Side-chain swaps in a minibinder against a RusA family nuclease

The target is a bacterial crossover junction endodeoxyribonuclease of the RusA family, enzymes that resolve Holliday junctions in DNA. The site spans a partly hydrophobic face of its strands, the neighbouring loops and the C-terminal stretch of the chain shown, which may be one domain of the protein.

Target sequence: MIELPITPVPKPRMTRADRWKQRECVIRYWEFKDNIRSEFHDNNYTFPVPAHVIFLMPIPQSWSQKKQQKMLGQPHLQRPDKDNLEKAILDALFEEDSHVWDGRVSKFWSRTGKILIKEITPCCYIFD

The starting binder, a helical design of 86 residues: SERERTRAKLREALARMATAPEEGVKEIAFELKLTLMAPSYLEDLEEMLELAIAVARSRRERGPDTEEFIRELERLLRRVREHMAQ

Modelled complex:
């Protein structure tokens, strides 16, 4: 299983209304993509097809300790959307991704941001 | 090998689960859940779930987080066995 010590970043929306916010989001997004490429290159990883991509989303430190404990490991039921997170990682790895014909994406609350990637097997469907 | 690395990660986390105080159980349980997602074969996953259940049941302190973890693992083990029987 591929393990990336990288906090997930979604592909930014391009709107004219938020030009100054767009610059910061675009920089973070480009840094994220460079980090993904470096991890794959340095570890000689190959993205499996079909893949199960698991996004570990960092728990906000502003939450109470009780809420942080409750949400740890739970499904991440808010933005960013799983489609935008998946697109961000595929854009980092591929100029074109038409060969990525199938896959699974999951999001969970975690202490630290990470991305886990494995080939889809029957084991993937045991976990809900 | 990948199987050996996964089993080593499992054993290390289970050693911590065996002796951790109850307030530490949720975090170790989540680490174990992620480790349990690594196997490629249902037979490996079944064996790993059986071991994790045995360790969790052997804890001196079995508070509500430990009991919830056991229930979750038993549910997953039942699902593994159902899939293997198909």
């Amino acid at each position: 299983m591929i393990e990336l010590p990288i906090t997930p970043v979604p592909k930014p929306r391009m709107t004219r209304a938020d030009r100054w916010k767009q610059r910061e989001c675009v920089i973070r997004y480009w840094e994220f993509k460079d980090n993904i490429r470096s991890e794959f290159h340095d570890n000689n990883y190959t993205f499996p097809v079909p893949a199960h991509v698991i996004f570990l989303m960092p728990i906000p430190q502003s939450w109470s300790q009780k809420k942080q404990q409750k949400m740890l490991g739970q499904p991440h039921l808010q933005r960013p959307d799983k489609d935008n997170l998946e697109k961000a990682i595929l854009d980092a790895l591929f100029e074109e991704d038409s060969h990525v014909w199938d896959g699974r994406v999951s999001k969970f609350w975690s202490r630290t941001g990470k991305i886990l990637i494995k080939e889809i097997t029957p084991c993937c469907y045991i976990f809900d | 090998s990948e199987r050996e690395r996964t089993r080593a990660k499992l054993r290390e986390a289970l050693a911590r689960m065996a002796t951790a105080p109850e307030e530490g159980v949720k975090e170790i349980a989540f680490e174990l859940k992620l480790t349990l997602m690594a196997p490629s074969y249902l037979e490996d996953l079944e064996e790993m779930l059986e071991l994790a259940i045995a360790v969790a049941r052997s804890r001196r302190e079995r508070g509500p987080d430990t009991e919830e973890f056991i229930r979750e693992l038993e549910r997953l083990l039942r699902r593994v066995r159902e899939h293997m029987a198909q």

All structures and binding effects described here come from a structure prediction model, and none is measured in a laboratory.

At the start, the binder's second helix lies across target Leu56, Phe108 and Leu116, and the backbone at its end hydrogen bonds to target Lys118. The third and fourth helices gather around target Ile126 and Phe127, while binder Arg75 and Arg79 pair with target Asp128. Each candidate is made from the baseline, the best design so far, and compared with it. All swaps are in the binder.

The first candidate combines Lys33Trp and Arg75Tyr, and is expected to be a much weaker binder. In the baseline, Lys33 rests against target Phe127 and Arg75 forms a salt bridge with target Asp128. Bulky neutral rings replace both flexible cations, so crowding and the lost charge pair are plausible causes, but the model cannot place the candidate reliably enough to show new contacts.

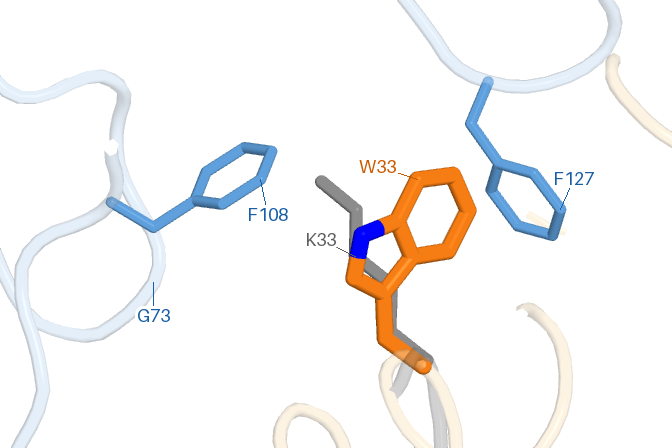
Lys33Trp overlaid on the baseline pose near target Gly73, Phe108 and Phe127, with the old side chain gray, the new one orange and target residues blue. The close-ups each come from a single predicted structure, whose polar contacts are dashed; the text counts only contacts that most of the models share.

Glu27Thr, Phe30Leu, Ser40Ala and Arg79Gln together give a large predicted loss. Binder Glu27 and Arg79 normally pair with target Arg111 and Asp128, and binder Phe30 covers target Gly73, Phe108 and Ser110. Neutral side chains cannot keep those salt bridges, and leucine offers less surface than a ring. No dependable complex emerges to show which matters most.

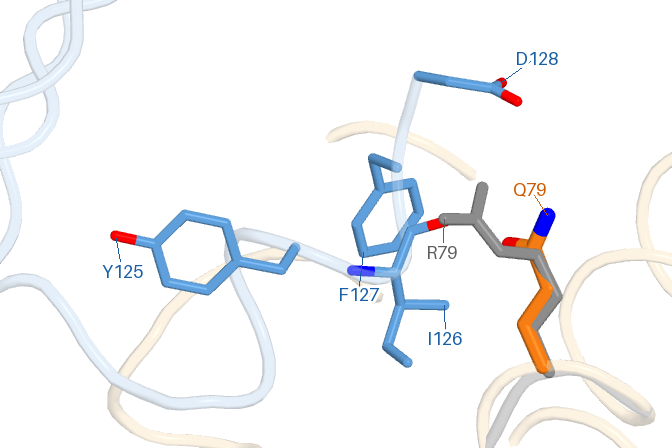
Arg79Gln overlaid on the baseline pose, beside target Tyr125, Ile126 and Asp128.

Leu36Phe alone is predicted to be strongly deleterious. The leucine, on the second helix, sits against target Phe127, and with phenylalanine the binding arrangement becomes uncertain. Since both side chains are hydrophobic, shape is the likely problem: a rigid ring may not fit the space that leucine fills.

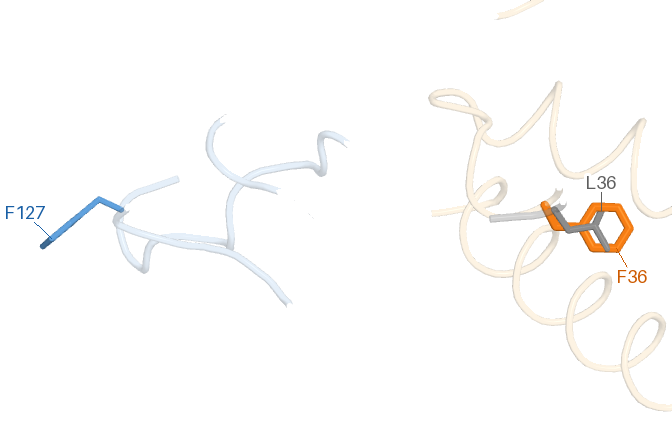
Leu36Phe next to target Phe127.

With Lys33Phe, Leu34Trp, Tyr41Leu and Arg79Val, the design is expected to be a far weaker binder. Baseline Leu34 nestles against target Leu56 and Leu116, where tryptophan may be too large, and valine cannot reproduce the polar bonds of binder Arg79 to the target's tail. Both explanations are inferences, as the candidate has no trustworthy placement.

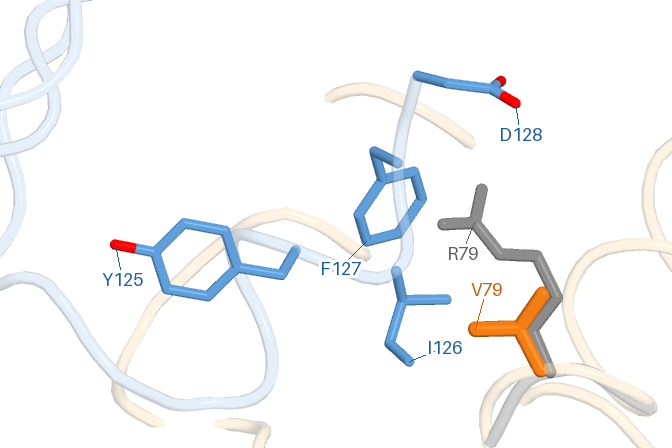
Arg79Val superimposed on the baseline pose, with target Ile126, Phe127 and Asp128.

Pairing Phe30Ile with Arg79Leu brings a large predicted loss. The swaps remove the ring that meets target Phe108 and the charged group that bonds to target Asp128 and the backbone of target Tyr125 and Ile126. The model settles on no clear complex, which suggests that an aliphatic side chain is a poor substitute at one or both positions.

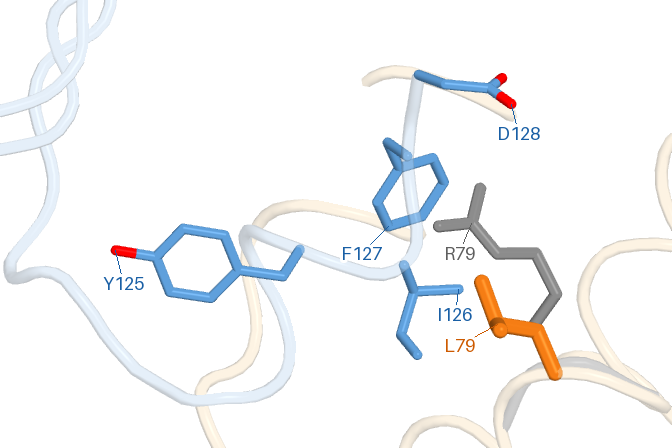
Arg79Leu laid onto the baseline pose, along target Tyr125 to Asp128.

The set Glu27Gln, Lys33Ala, Ser40Asn and Tyr41Phe is predicted to be highly deleterious. Glutamine gives up the charge facing target Arg111, and alanine lacks the long chain that reaches target Phe127. Binder Ser40 and Tyr41, in the loop after the second helix, only graze the target near Cys123 in the baseline. The new contacts are unresolved, and no single swap can be blamed.

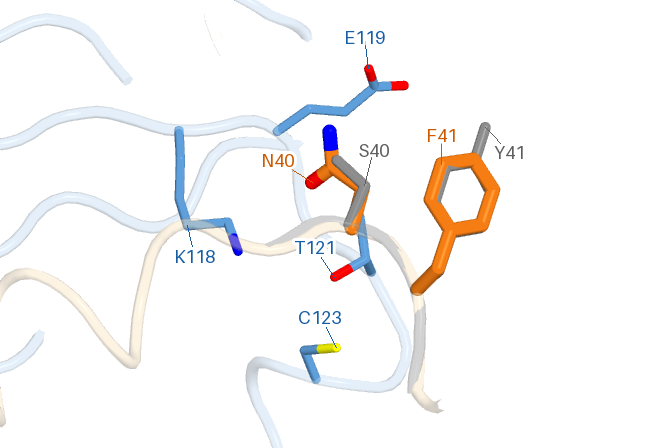
Ser40Asn and Tyr41Phe overlaid on the baseline pose, near target Lys118, Thr121 and Cys123.

A candidate carrying Glu2Arg, Met37Tyr, Leu76Thr and Arg79Pro is expected to be a much weaker binder. In the baseline, Glu2 hydrogen bonds to the backbone of target Met1, while binder Met37 and Leu76 both touch target Phe127. Proline removes the arginine's bonds and may also disrupt the fourth helix, since it lacks a backbone amide hydrogen. The modelled complex is too uncertain to confirm this.

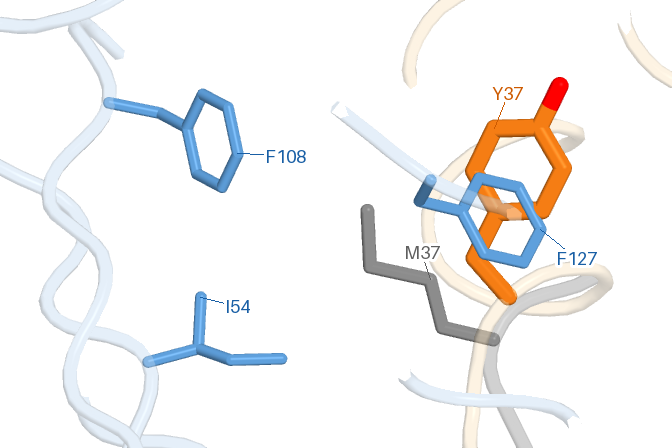
Met37Tyr superimposed on the baseline pose, among target Ile54, Phe108 and Phe127.

Leu76Thr with Arg79Gln gives a predicted loss. Binder Thr76 still touches target Phe127 but no longer reaches Ile126. Binder Gln79 merely brushes that isoleucine, without the arginine's backbone hydrogen bonds or its salt bridge to target Asp128. Binder Leu45 also loses contact with target Ile126, so the shorter side chains appear to loosen the enclosure around it.

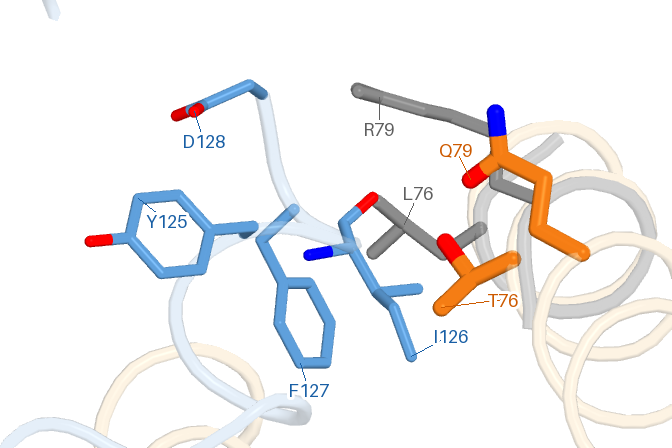
Arg79Gln and Leu76Thr with target Tyr125, Ile126, Phe127 and Asp128.

Combining Glu2Tyr, Lys9Gln, Arg79Gln and His83Tyr is predicted to be severely deleterious. Baseline Glu2 and Lys9 tie the first helix to target Met1 and Glu3, while binder Arg79 and His83 lean on target Ile126. Removing salt bridges at both ends of the target chain may explain why no convincing arrangement remains.

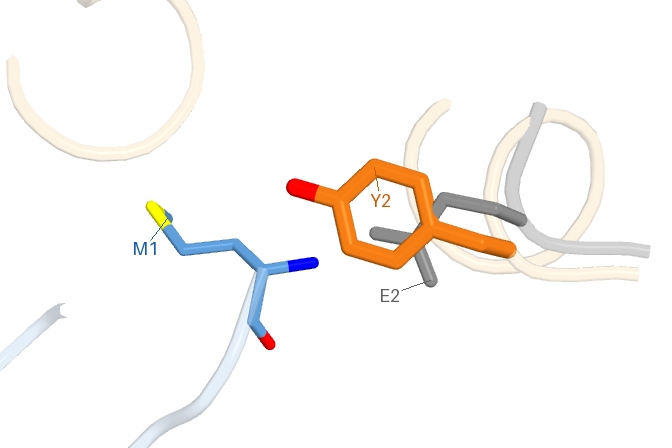
Glu2Tyr laid onto the baseline pose, beside target Met1.

Pro39Val, on its own, is predicted to be beneficial. This loop residue hydrogen bonds to target Lys118 through its backbone both before and after the swap. The new contact appears nearby, where binder Met37 now reaches target Ile54. Releasing proline's ring constraint may let the end of the second helix settle against the strands. Val39 is carried into the baseline.

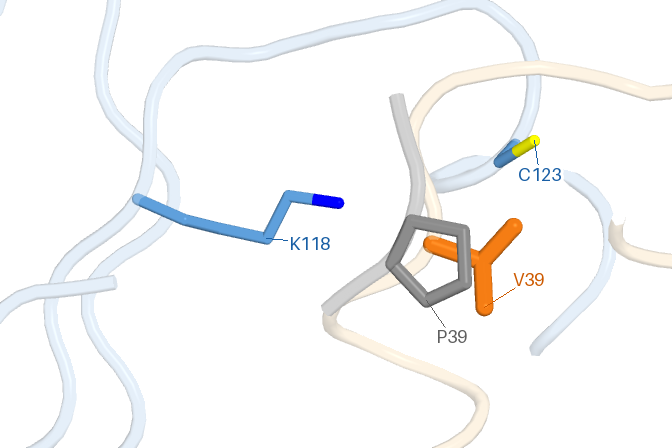
Pro39Val with target Lys118 and Cys123.

Lys26Arg, Leu34Phe, Ala38Lys and Arg75Asp produce a large predicted loss. Baseline Leu34 and Ala38 fit against target Leu56 and Met1, respectively, and larger side chains may crowd those spots. Aspartate at binder position 75 turns an attraction to target Asp128 into a likely repulsion. The candidate's own contacts cannot be read with confidence.

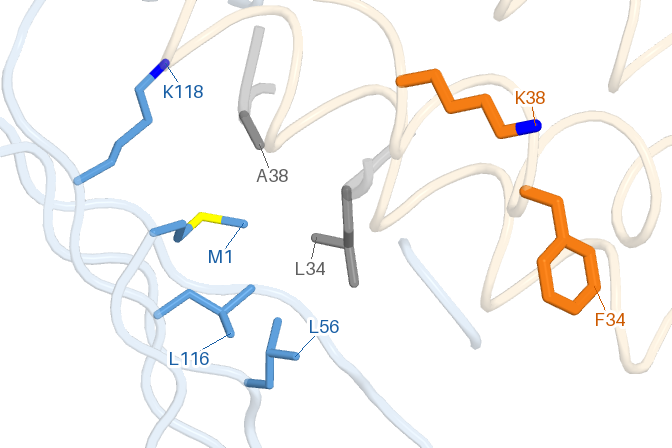
Ala38Lys and Leu34Phe overlaid on the baseline pose, near target Met1, Leu56, Leu116 and Lys118.

With Phe30His and Val80Tyr, the candidate is expected to be a far weaker binder. Histidine puts a smaller, more polar ring where phenylalanine meets target Phe108, and tyrosine adds considerable bulk where valine touches target Ile126. Either could spoil the fit, and the model offers no reliable geometry to separate them.

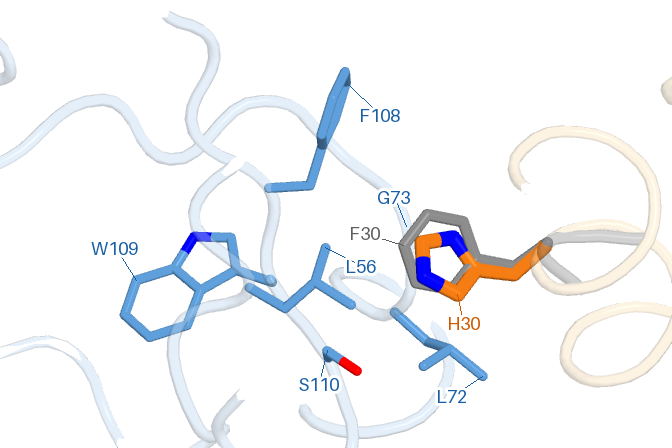
Phe30His superimposed on the baseline pose, facing target Gly73, Phe108 and Ser110.

Lys26Tyr plus Met37Phe is predicted to be strongly deleterious. Binder residue 26 shifts from target Gln69 and Lys70 to target Leu72 and a hydrogen bond with Gln74. Binder Phe37 keeps the backbone bond to target Lys118, leaves target Phe108 and spreads onto target Met1, His52, Leu116 and Cys124. Elsewhere, binder Arg75 loses its salt bridge to target Asp128, and binder Arg79 its bond to the backbone of target Tyr125. Broader local contact may come at the expense of the hold on the tail.

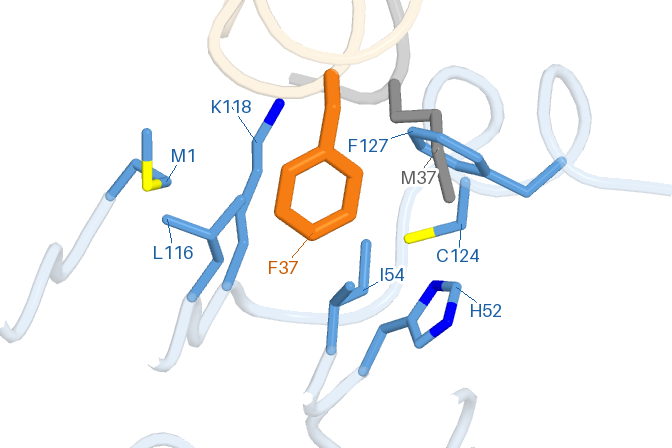
Met37Phe among target Met1, His52, Ile54, Leu116, Lys118, Cys124 and Phe127.

Ser40Asn and Glu72Tyr together yield a predicted gain. Where serine only skims the surface, binder Asn40 hydrogen bonds to target Lys118 and rests on target Thr121. Binder Glu72 has no lasting contact, whereas Tyr72 bonds to the backbone of target Asp128 and removes a negative charge near that acidic tail. Either swap could be responsible, and both join the baseline.

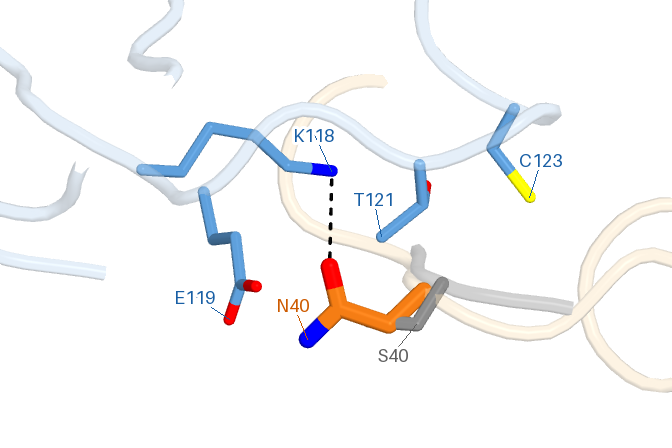
Ser40Asn with target Lys118, Glu119, Thr121 and Cys123.

The combination of Glu2Arg, Leu34Asp, Asn40Ser and Tyr72His is expected to make a much weaker binder. It replaces the side chains that have just gained bonds to target Lys118 and Asp128, and sets a carboxylate where leucine meets target Leu56 and Leu116. Burying a charge on that hydrophobic patch is probably costly, although no credible complex is available to show it.

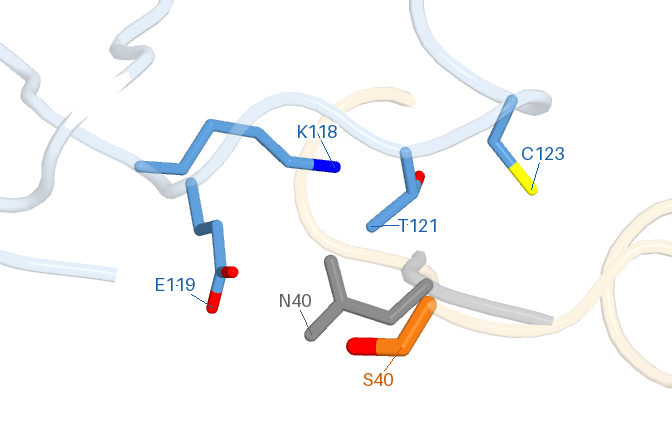
Asn40Ser laid onto the baseline pose, near target Lys118 and Thr121.

Gly24Asp, Ala29Gly, Leu42Met and Val55Ala are jointly predicted to be beneficial. Of these binder positions, only 42 steadily touches the target, and methionine meets the same target residues as leucine: Pro122, Cys123 and Ile126. Binder His83 even loses its contact with target Ile126. The contacts do not explain the gain. All four swaps pass into the baseline.

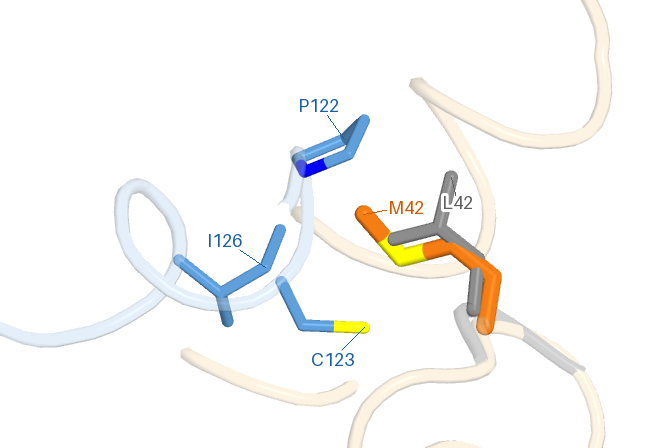
Leu42Met against target Pro122, Cys123 and Ile126.

Lys26Arg with Asn40Asp is predicted to be neutral. Binder residue 26 makes only glancing contact around target Gln69 and Lys70 in either form. Binder Asp40 stays on target Thr121 and turns the hydrogen bond with target Lys118 into a salt bridge, whose benefit may be offset by the cost of drawing a charge out of water. The baseline is unchanged.

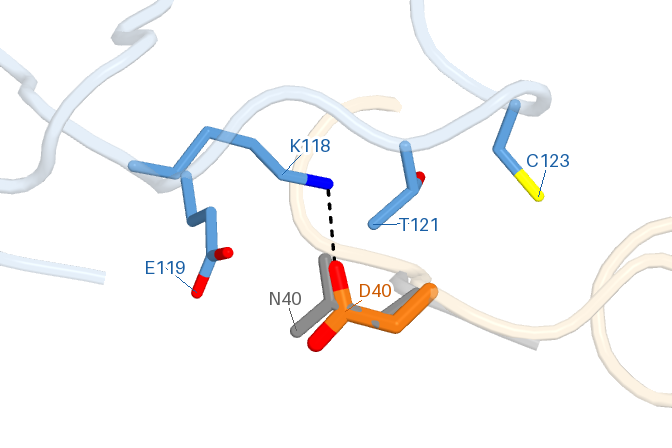
Asn40Asp beside target Lys118 and Thr121.

A candidate with Lys9Leu and Leu76Met is expected to be a weaker binder. Binder Leu9 has no steady contact in place of the lysine's salt bridge to target Glu3, while binder Met76 keeps the leucine's contacts with target Ile126 and Phe127. The missing charge pair is the more visible explanation, though a poorer fit of methionine cannot be excluded. Neither swap is kept.

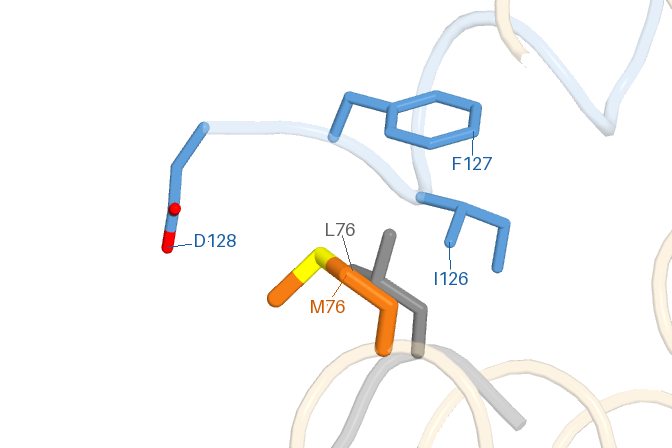
Leu76Met with target Ile126, Phe127 and Asp128.

The best design overall carries Gly24Asp, Ala29Gly, Pro39Val, Ser40Asn, Leu42Met, Val55Ala and Glu72Tyr, and is expected to be a much stronger binder than the start, with a confidently modelled interface.

Final sequence: SERERTRAKLREALARMATAPEEDVKEIGFELKLTLMAVNYMEDLEEMLELAIAAARSRRERGPDTEEFIRYLERLLRRVREHMAQ

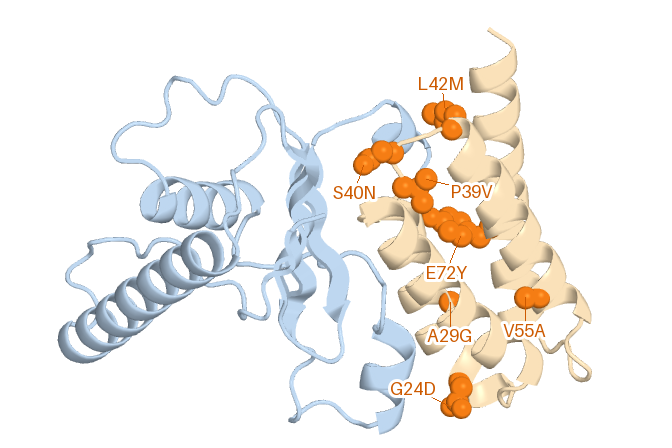
The final complex, with the target pale blue, the binder pale orange and side chains that differ from the start as orange spheres.

The predictions favor a binder that surrounds target Ile126 and Phe127 with nonaromatic hydrophobic side chains, here Leu36, Met37, Met42, Leu45, Leu76 and Val80. Around that cluster, they favor positive charges at binder positions 75 and 79 to meet target Asp128, with binder Tyr72 and Arg79 bonding to the tail's backbone. Across the strands, the preferred binder residues are an aromatic Phe30, a moderately sized Leu34 and a flexible Met37, with the long chain of Lys33 lying against target Phe108. Binder Lys9 and Glu27 supply opposite charges for target Glu3 and Arg111. In the binder loop facing target Lys118, valine is favored over proline at 39, and position 40 appears to accept asparagine or aspartate.

The predictions disfavor phenylalanine at binder position 36, the only loss traced to a single swap. They also argue against aromatic rings at binder positions 33, 34, 37 and 80, a charge at 34, smaller side chains at 30, and removal of the salt bridges, especially those to target Asp128. These further cautions come from combined swaps and are less certain for any one position.